# Refining a minibinder against a bacterial peptidase C39-like protein

The surface this binder covers on its target, a bacterial peptidase C39-like domain-containing protein, is built mostly from loops. They display hydrophobic side chains and exposed backbone, with an arginine on a strand at the site's edge.

Target sequence: MNRKILPVKPISQLFPIPMVMGCEGVSAAMMLQYNNQHIPATEIMRHWPTHPNNPHKGYVGHHLFIKLGNYHQTIFPEAYVPFLQKYNPNIVDGTGKSLEDLKGIIDQGQPVLIYHTNLGSKPLLRVFRFDNKPAKQVSNIHVTLLIGYDDYYYYYRSTLESYSSWPSFTCHHSKSQTNY

Starting 94-residue minibinder: QKKLTPKQMQLLQMAQQIMQQYQDAGQLEGPEDGDDDDDDFAADVTPGEFENLIQEFIDFAKNNKNSTDPETKKKFRKLAKRVQYGMIKLFDKQ

This is the structural model for those sequences.
């Protein structure tokens, strides 16, 4: 059985500070920490680009609470990668890579920040407005750090680990952000 | 000290999952502003008072699942907002 699981130290978005919408920041913090850069998730989320409604341009909302209404509360790689490159210039946008390509990245010893449906659930489609233009998007996304695979499963670090779920790996076959 | 007990953290996680599910389904859309609830935002909250806000939200969400009534939706959004502002009051200065 081929199995590769990278030794990524977990960071919780819920404890000790319950950062309800912090999955993008905590996942990046784990990726940077794995590469010997100890940047707190709160520093990432305090300084990343923001935008009122268009996640292609910046984070929509705030990591401590859900922005109620017709908002897609996330930050897409087009805005996120250039910001993260200020911490580590070797971070690259992997949008469009297949799951097999991601195995290659894991084999080279690097985890991958991924966008997938929450708990692998069925995609929920909503129409948002990005700069006053309609944008049909999967609304129930969650951002995690892909850390491994074997012949049957992909392994990722959950950012939602609570006291009752610690320590655990969550395993499922997930789709990349290109499957929206 | 503005720390939550493990029970309070678990209740908060449950409330946040409920809010996220409703938000992802578009069930929190609608007129969100227009009512004046500024006193709910301004008040400091203790961890025990915050637990009560969380429990009130959870109980309301369970008792009114699948409601299409506009006043029920408005109250749901108000209770969700109170929980989230309580989080800001407890954690924003850590």

The binder's first helix lies against target Leu14, Phe15, Pro18, Val20 and Ile66, and its Gln23 hydrogen-bonds to the target backbone. The following loop reaches target Leu68, Asn70 and Arg126, while the third helix covers target Ile17, Pro18, Val20, Phe65 and Ile66.

Every structure and every verdict on binding here comes from computation, not measurement. Each round makes substitutions in the best binder so far, called the parent, and is compared with it.

## Round 1: Leu28Met, Glu32Asp and Phe91Tyr

With Leu28Met, Glu32Asp and Phe91Tyr together, predicted affinity is essentially unchanged. In the binder's loop, Met28 rests against target Leu68 as leucine did, and Asp32 gives up a marginal contact with target Leu68 and Gly69. In the third helix, Tyr91 keeps target Pro18 but loses Ile17. The substitutions could each be neutral or could offset one another. The parent stays.

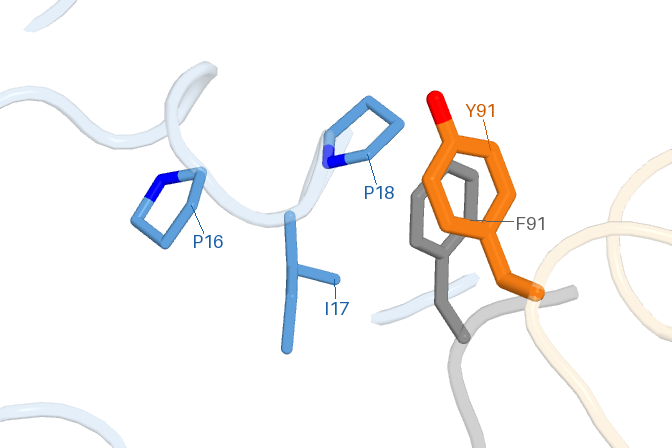
Phe91Tyr beside target Pro16, Ile17 and Pro18, with the old side chain gray, the new one orange and target residues blue. Throughout, dashed lines are the polar contacts of just the one model drawn; some don't hold up in repeat predictions, and the text doesn't count them.

## Round 2: Glu29Arg

Glu29Arg is predicted to impair binding. In the parent, this loop glutamate lies against target Asn70 and forms a salt bridge with target Arg126. The variant cannot be placed reliably, so its contacts are unknown, but putting a positive charge opposite an arginine plausibly turns attraction into repulsion. Glu29 is retained.

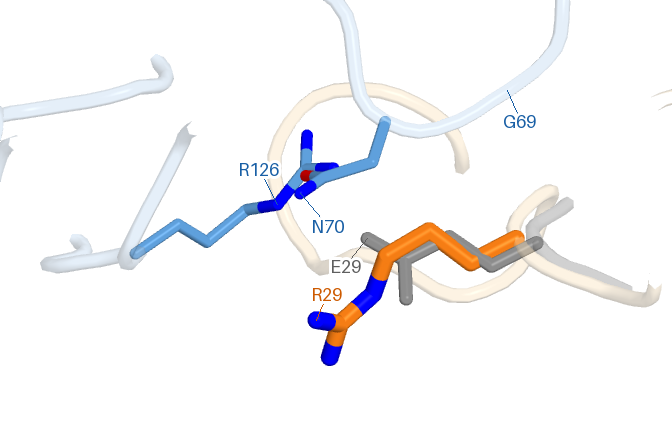
Glu29Arg with target Gly69, Asn70 and Arg126.

## Round 3: Ala25Leu, Gln84Tyr and Ile88Trp

Combining Ala25Leu, Gln84Tyr and Ile88Trp is predicted to destabilize the complex severely. Binder Ala25, in the first helix, only grazes target Arg126. In the third helix, Gln84 and Ile88 both meet target Phe65, and Gln84 also contacts Ile66 and hydrogen-bonds to its backbone. No dependable bound structure emerges for the variant. Larger side chains may crowd the interface, though none can be singled out, and all are discarded.

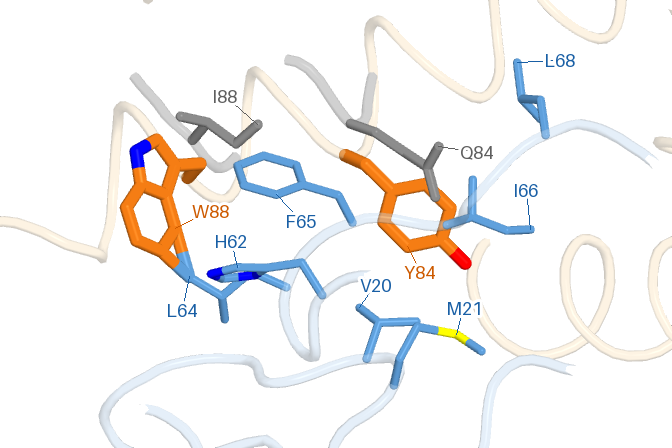
Gln84Tyr and Ile88Trp with target Val20, Met21, His62, Leu64, Phe65, Ile66 and Leu68.

## Round 4: Gln20Gly

Predicted affinity is lower with Gln20Gly. Binder Gln20 leans on target Ile66 from the first helix, and without it the binding geometry becomes uncertain. Glycine removes the side chain and is also a poor helix former, so either effect could be responsible. The parent is unchanged.

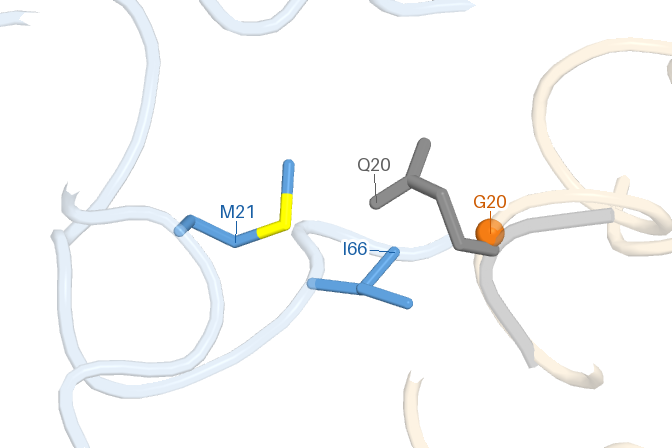
Gln20Gly near target Met21 and Ile66.

## Round 5: Gln13Met

Gln13Met is predicted to improve binding. In the binder's first helix, glutamine touches target Leu14, whereas methionine reaches both Leu14 and Val20. A flexible, nonpolar side chain probably suits these hydrophobic neighbors better than an amide, even though binder Asp24 loses its backbone hydrogen bond to target Ser139. This variant becomes the parent.

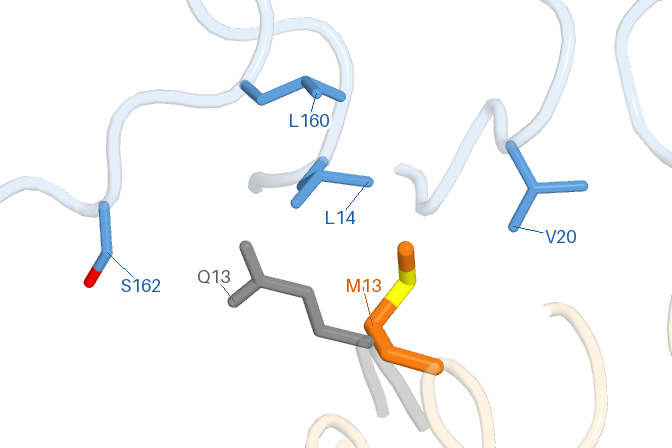
Gln13Met with target Leu14, Val20, Leu160 and Ser162.

## Round 6: Gln94Tyr

Gln94Tyr makes predicted affinity much lower. The binder's terminal glutamine has no consistent partner, while tyrosine settles against target Ile17 and Leu64. Meanwhile, binder Met87 and Phe91 both lose Leu64. The new ring may displace better packing, so an added contact is not necessarily a gain. Gln94 stays.

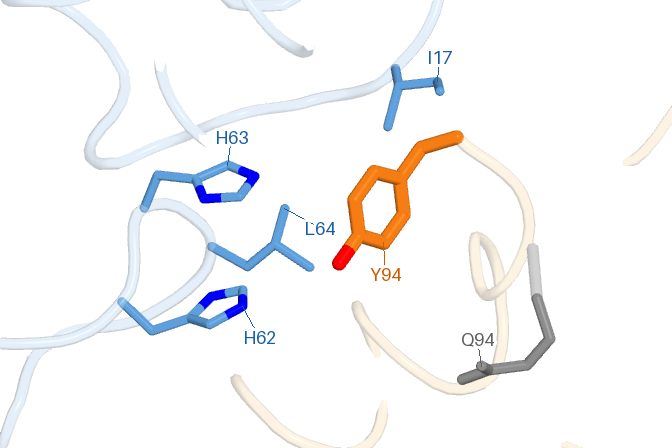
Gln94Tyr near target Ile17, His62, His63 and Leu64, with the old binder laid onto the new pose.

## Round 7: Met13Glu

Met13Glu is predicted to impair binding sharply. Glutamate still touches target Leu14 but no longer Val20, and several contacts rearrange elsewhere. Methionine, glutamine and glutamate together suggest that this position prefers a nonpolar side chain, probably because shielding a polar or charged group from water is costly. Met13 is kept.

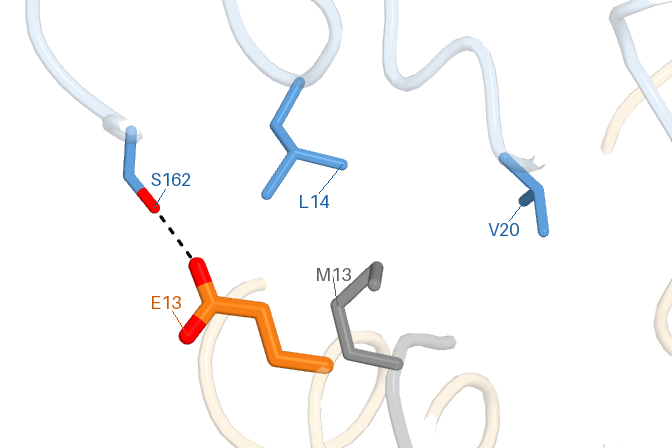
Met13Glu with target Leu14, Val20 and Ser162.

## Round 8: Phe91Leu

The substitution Phe91Leu is predicted to destabilize the complex. The binder's phenylalanine spans target Ile17, Pro18 and Leu64, but leucine reaches only Pro18. Both are hydrophobic, so the broad, flat shape of the ring is likely what matters here. The parent keeps Phe91.

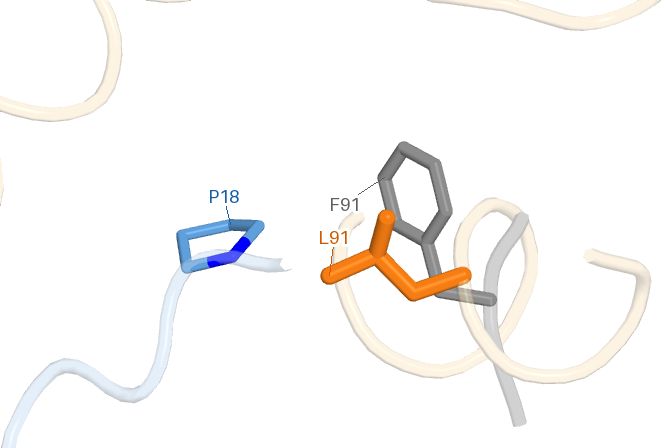
Phe91Leu beside target Pro18, with the old binder laid onto the new pose.

## Round 9: Asp92Asn

With Asp92Asn, predicted affinity is lower. Both side chains touch target Leu64 from the binder's tail, so the local contact does not explain the result. Binder Met87 loses target Pro18 and Phe91 loses target Leu64, hinting at an indirect effect of removing the charge. The substitution is dropped.

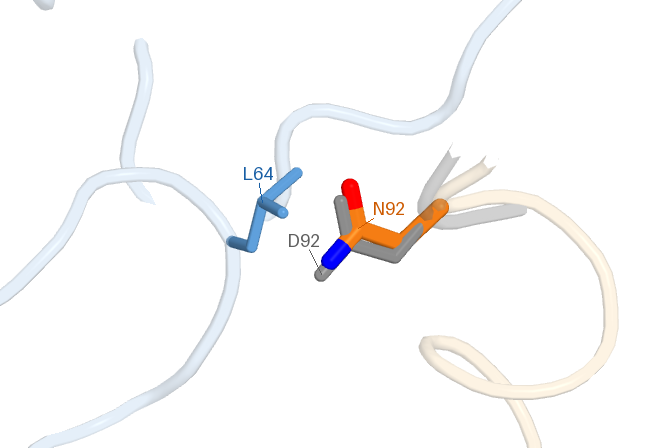
Asp92Asn beside target Leu64, with the old binder laid onto the new pose.

## Round 10: Lys93Gly

Lys93Gly is predicted to stabilize the complex. The tail lysine only brushes target Arg46, and glycine makes no lasting contact, but neighboring binder Gln94 now rests against target Ile17. Removing a positive charge near an arginine may help, as may a more flexible tail. Gly93 is carried into the new parent.

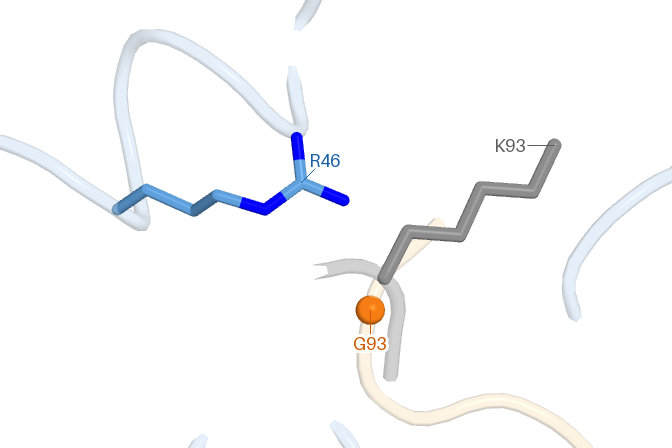
Lys93Gly near target Arg46.

## Round 11: Gln23Asn, Gln84Asn and Met87Tyr

Together, Gln23Asn, Gln84Asn and Met87Tyr are predicted to impair binding. The shorter Asn23 keeps its contact with target Ile66 and its main-chain hydrogen bond to Arg126, but loses the bonds to the backbone of Lys67 and Gly69. Binder Asn84 still bonds to the target Ile66 backbone while losing Leu68, and binder Tyr87 adds a bond to the target Pro18 backbone. Lost reach at position 23 is a plausible cause, but it is not tested alone. None of the substitutions is adopted.

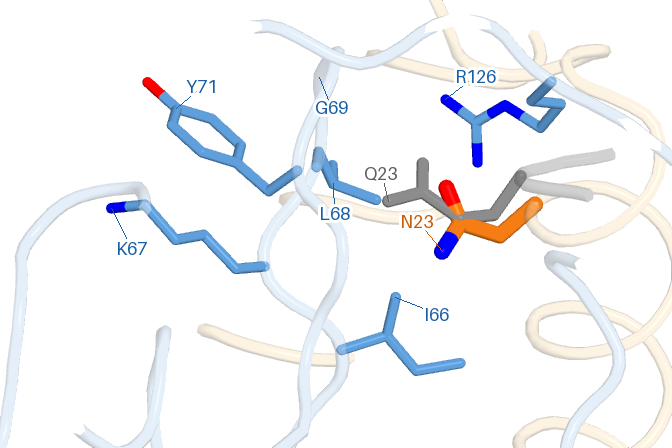
Gln23Asn with target Ile66, Lys67, Leu68, Gly69, Tyr71 and Arg126.

## Round 12: Leu28Phe

Predicted affinity is higher with Leu28Phe. This binder loop position contacts target Leu68 both before and after, so no new partner accounts for the gain. The aromatic ring may cover that leucine more fully than leucine or the methionine of round 1. The Phe28 variant takes over as parent.

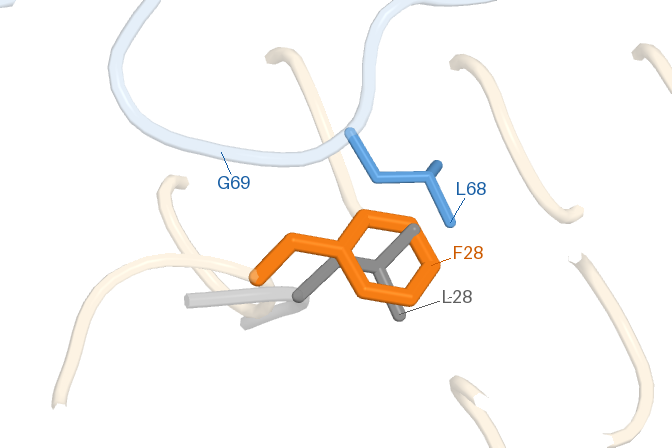
Leu28Phe with target Leu68 and Gly69.

## Round 13: Met87Ile

Met87Ile is predicted to destabilize the complex. From the binder's third helix, methionine bridges target Pro18 and Leu64, while isoleucine holds only Leu64. The shorter, branched side chain apparently cannot span the gap. Met87 remains.

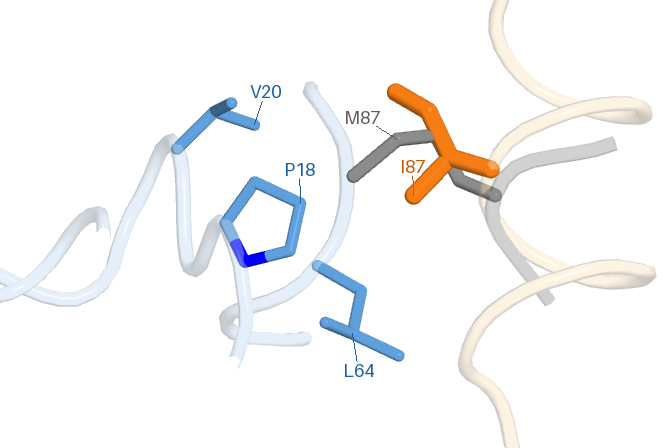
Met87Ile with target Pro18, Val20 and Leu64.

## Round 14: Gly26Ile

For Gly26Ile, predicted affinity is far lower. The binder's glycine sits just beyond the first helix, in glancing contact with target Arg126. Isoleucine meets target Ile66 instead, and the whole binder shifts. Binder Met9 loses target Pro18, Gln20 loses target Ile66, and Gln23 loses its bond to the target Lys67 backbone. Glycine may permit a turn or a close approach that isoleucine prevents, and it is retained.

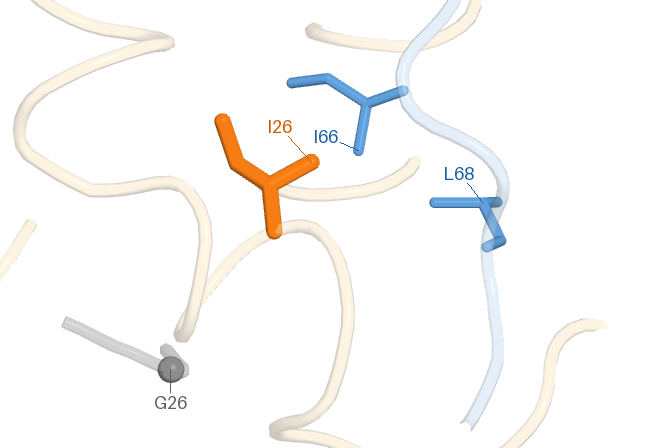
Gly26Ile near target Ile66 and Leu68, with the old binder laid onto the new pose.

## Round 15: Phe91Tyr

On its own, Phe91Tyr is predicted to impair binding. The binder's ring trades target Pro18 and Leu64 for Ile17, and binder Met87 also loses Pro18. The added hydroxyl may fit this nonpolar patch poorly. The same substitution was part of a neutral combination in round 1, so its cost may depend on the parent or on accompanying changes. Phe91 stays.

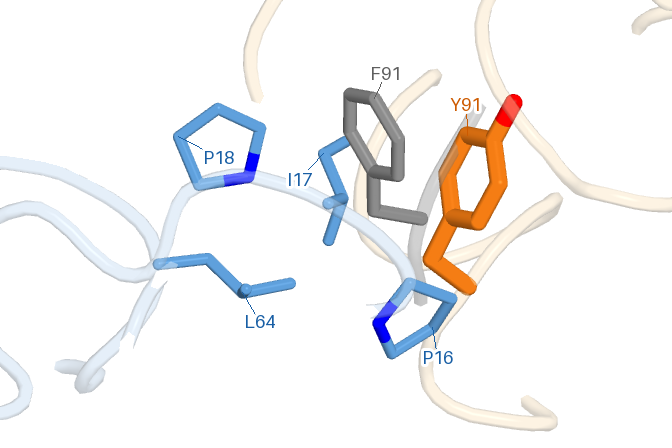
Phe91Tyr with target Pro16, Ile17, Pro18 and Leu64.

## Round 16: Glu29Asp, Gln84Asn and Ile88Leu

The combination of Glu29Asp, Gln84Asn and Ile88Leu is predicted to improve binding. Binder Asp29 preserves the salt bridge with target Arg126 and adds a hydrogen bond to the Asn70 backbone. Binder Asn84 keeps target Phe65 and the Ile66 backbone bond but releases Leu68, which binder Met19 and Ala80 now contact. Binder Leu88 touches target His62 as well as Phe65.

These conservative changes may refine the fit while preserving the chemistry, but credit cannot be divided among them. All enter the parent, including Asn84, which was set aside with its companions in round 11.

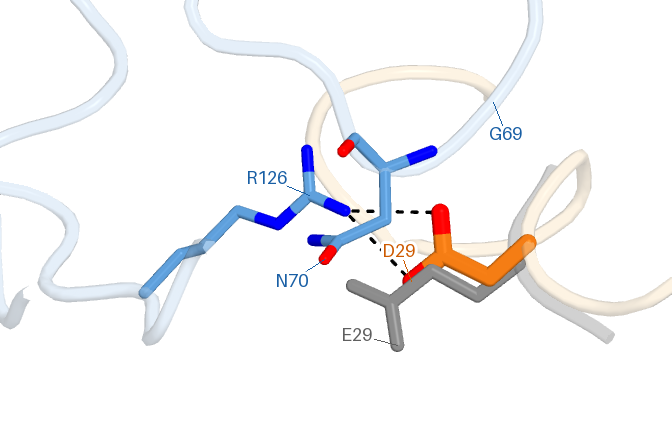
Glu29Asp with target Gly69, Asn70 and Arg126.

## Round 17: Lys81Ala

Lys81Ala leaves predicted affinity about the same. Either side chain only skims target Leu68 from the binder's third helix, suggesting that the position contributes little. Binder Arg77 gains a hydrogen bond to the target Leu68 backbone, while binder Gln94 loses one to target Arg46. The parent is kept.

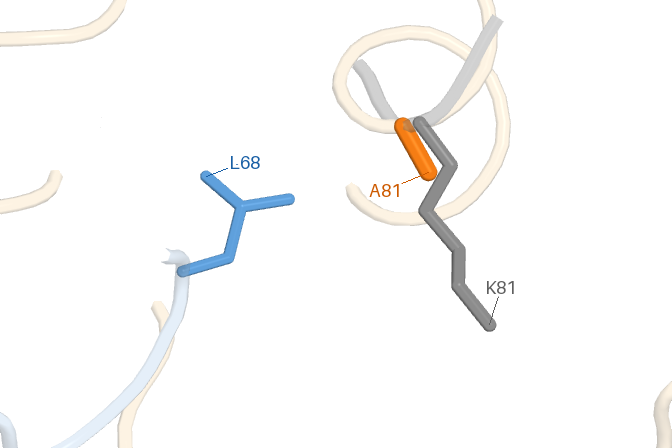
Lys81Ala beside target Leu68.

## The resulting design

The best design is the one from round 16, carrying Gln13Met, Leu28Phe, Glu29Asp, Gln84Asn, Ile88Leu and Lys93Gly. Its predicted affinity is much higher than that of the starting binder, and its interface is modelled with confidence.

Final sequence: QKKLTPKQMQLLMMAQQIMQQYQDAGQFDGPEDGDDDDDDFAADVTPGEFENLIQEFIDFAKNNKNSTDPETKKKFRKLAKRVNYGMLKLFDGQ

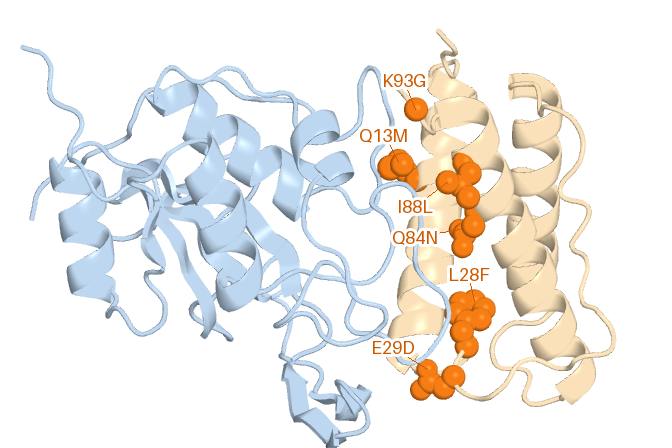
The whole final complex, with the target pale blue, the binder pale orange and side chains that differ from the start as orange spheres.

## What this target wants from a binder

The predictions favor well-fitted nonpolar side chains over the target's hydrophobic loops. These include binder Met13 at target Leu14, Phe28 at target Leu68, and both Met87 and Phe91 across target Pro18 and Leu64. Binder Met9 and Leu12 also cover target Pro18, Met19 and Gln20 cover target Ile66, and Leu88 meets target His62 and Phe65.

Among polar groups, the predictions favor an acid at binder position 29, opposite target Arg126. The best design also uses the amides of Gln23 and Asn84 to hydrogen-bond to exposed backbone at target Ile66, Lys67 and Gly69, although their individual contributions are untested. Glycine is preferred over isoleucine at binder position 26 and over lysine at 93, and Asp92 over its neutral counterpart.

The predictions argue against a negative charge at binder position 13, a positive charge at 29, glycine at 20, isoleucine at 87, and leucine or tyrosine at 91. They also disfavor added bulk at 26 or 94, or at 25, 84 and 88 together, where a larger side chain risks disturbing contacts that the binder already makes.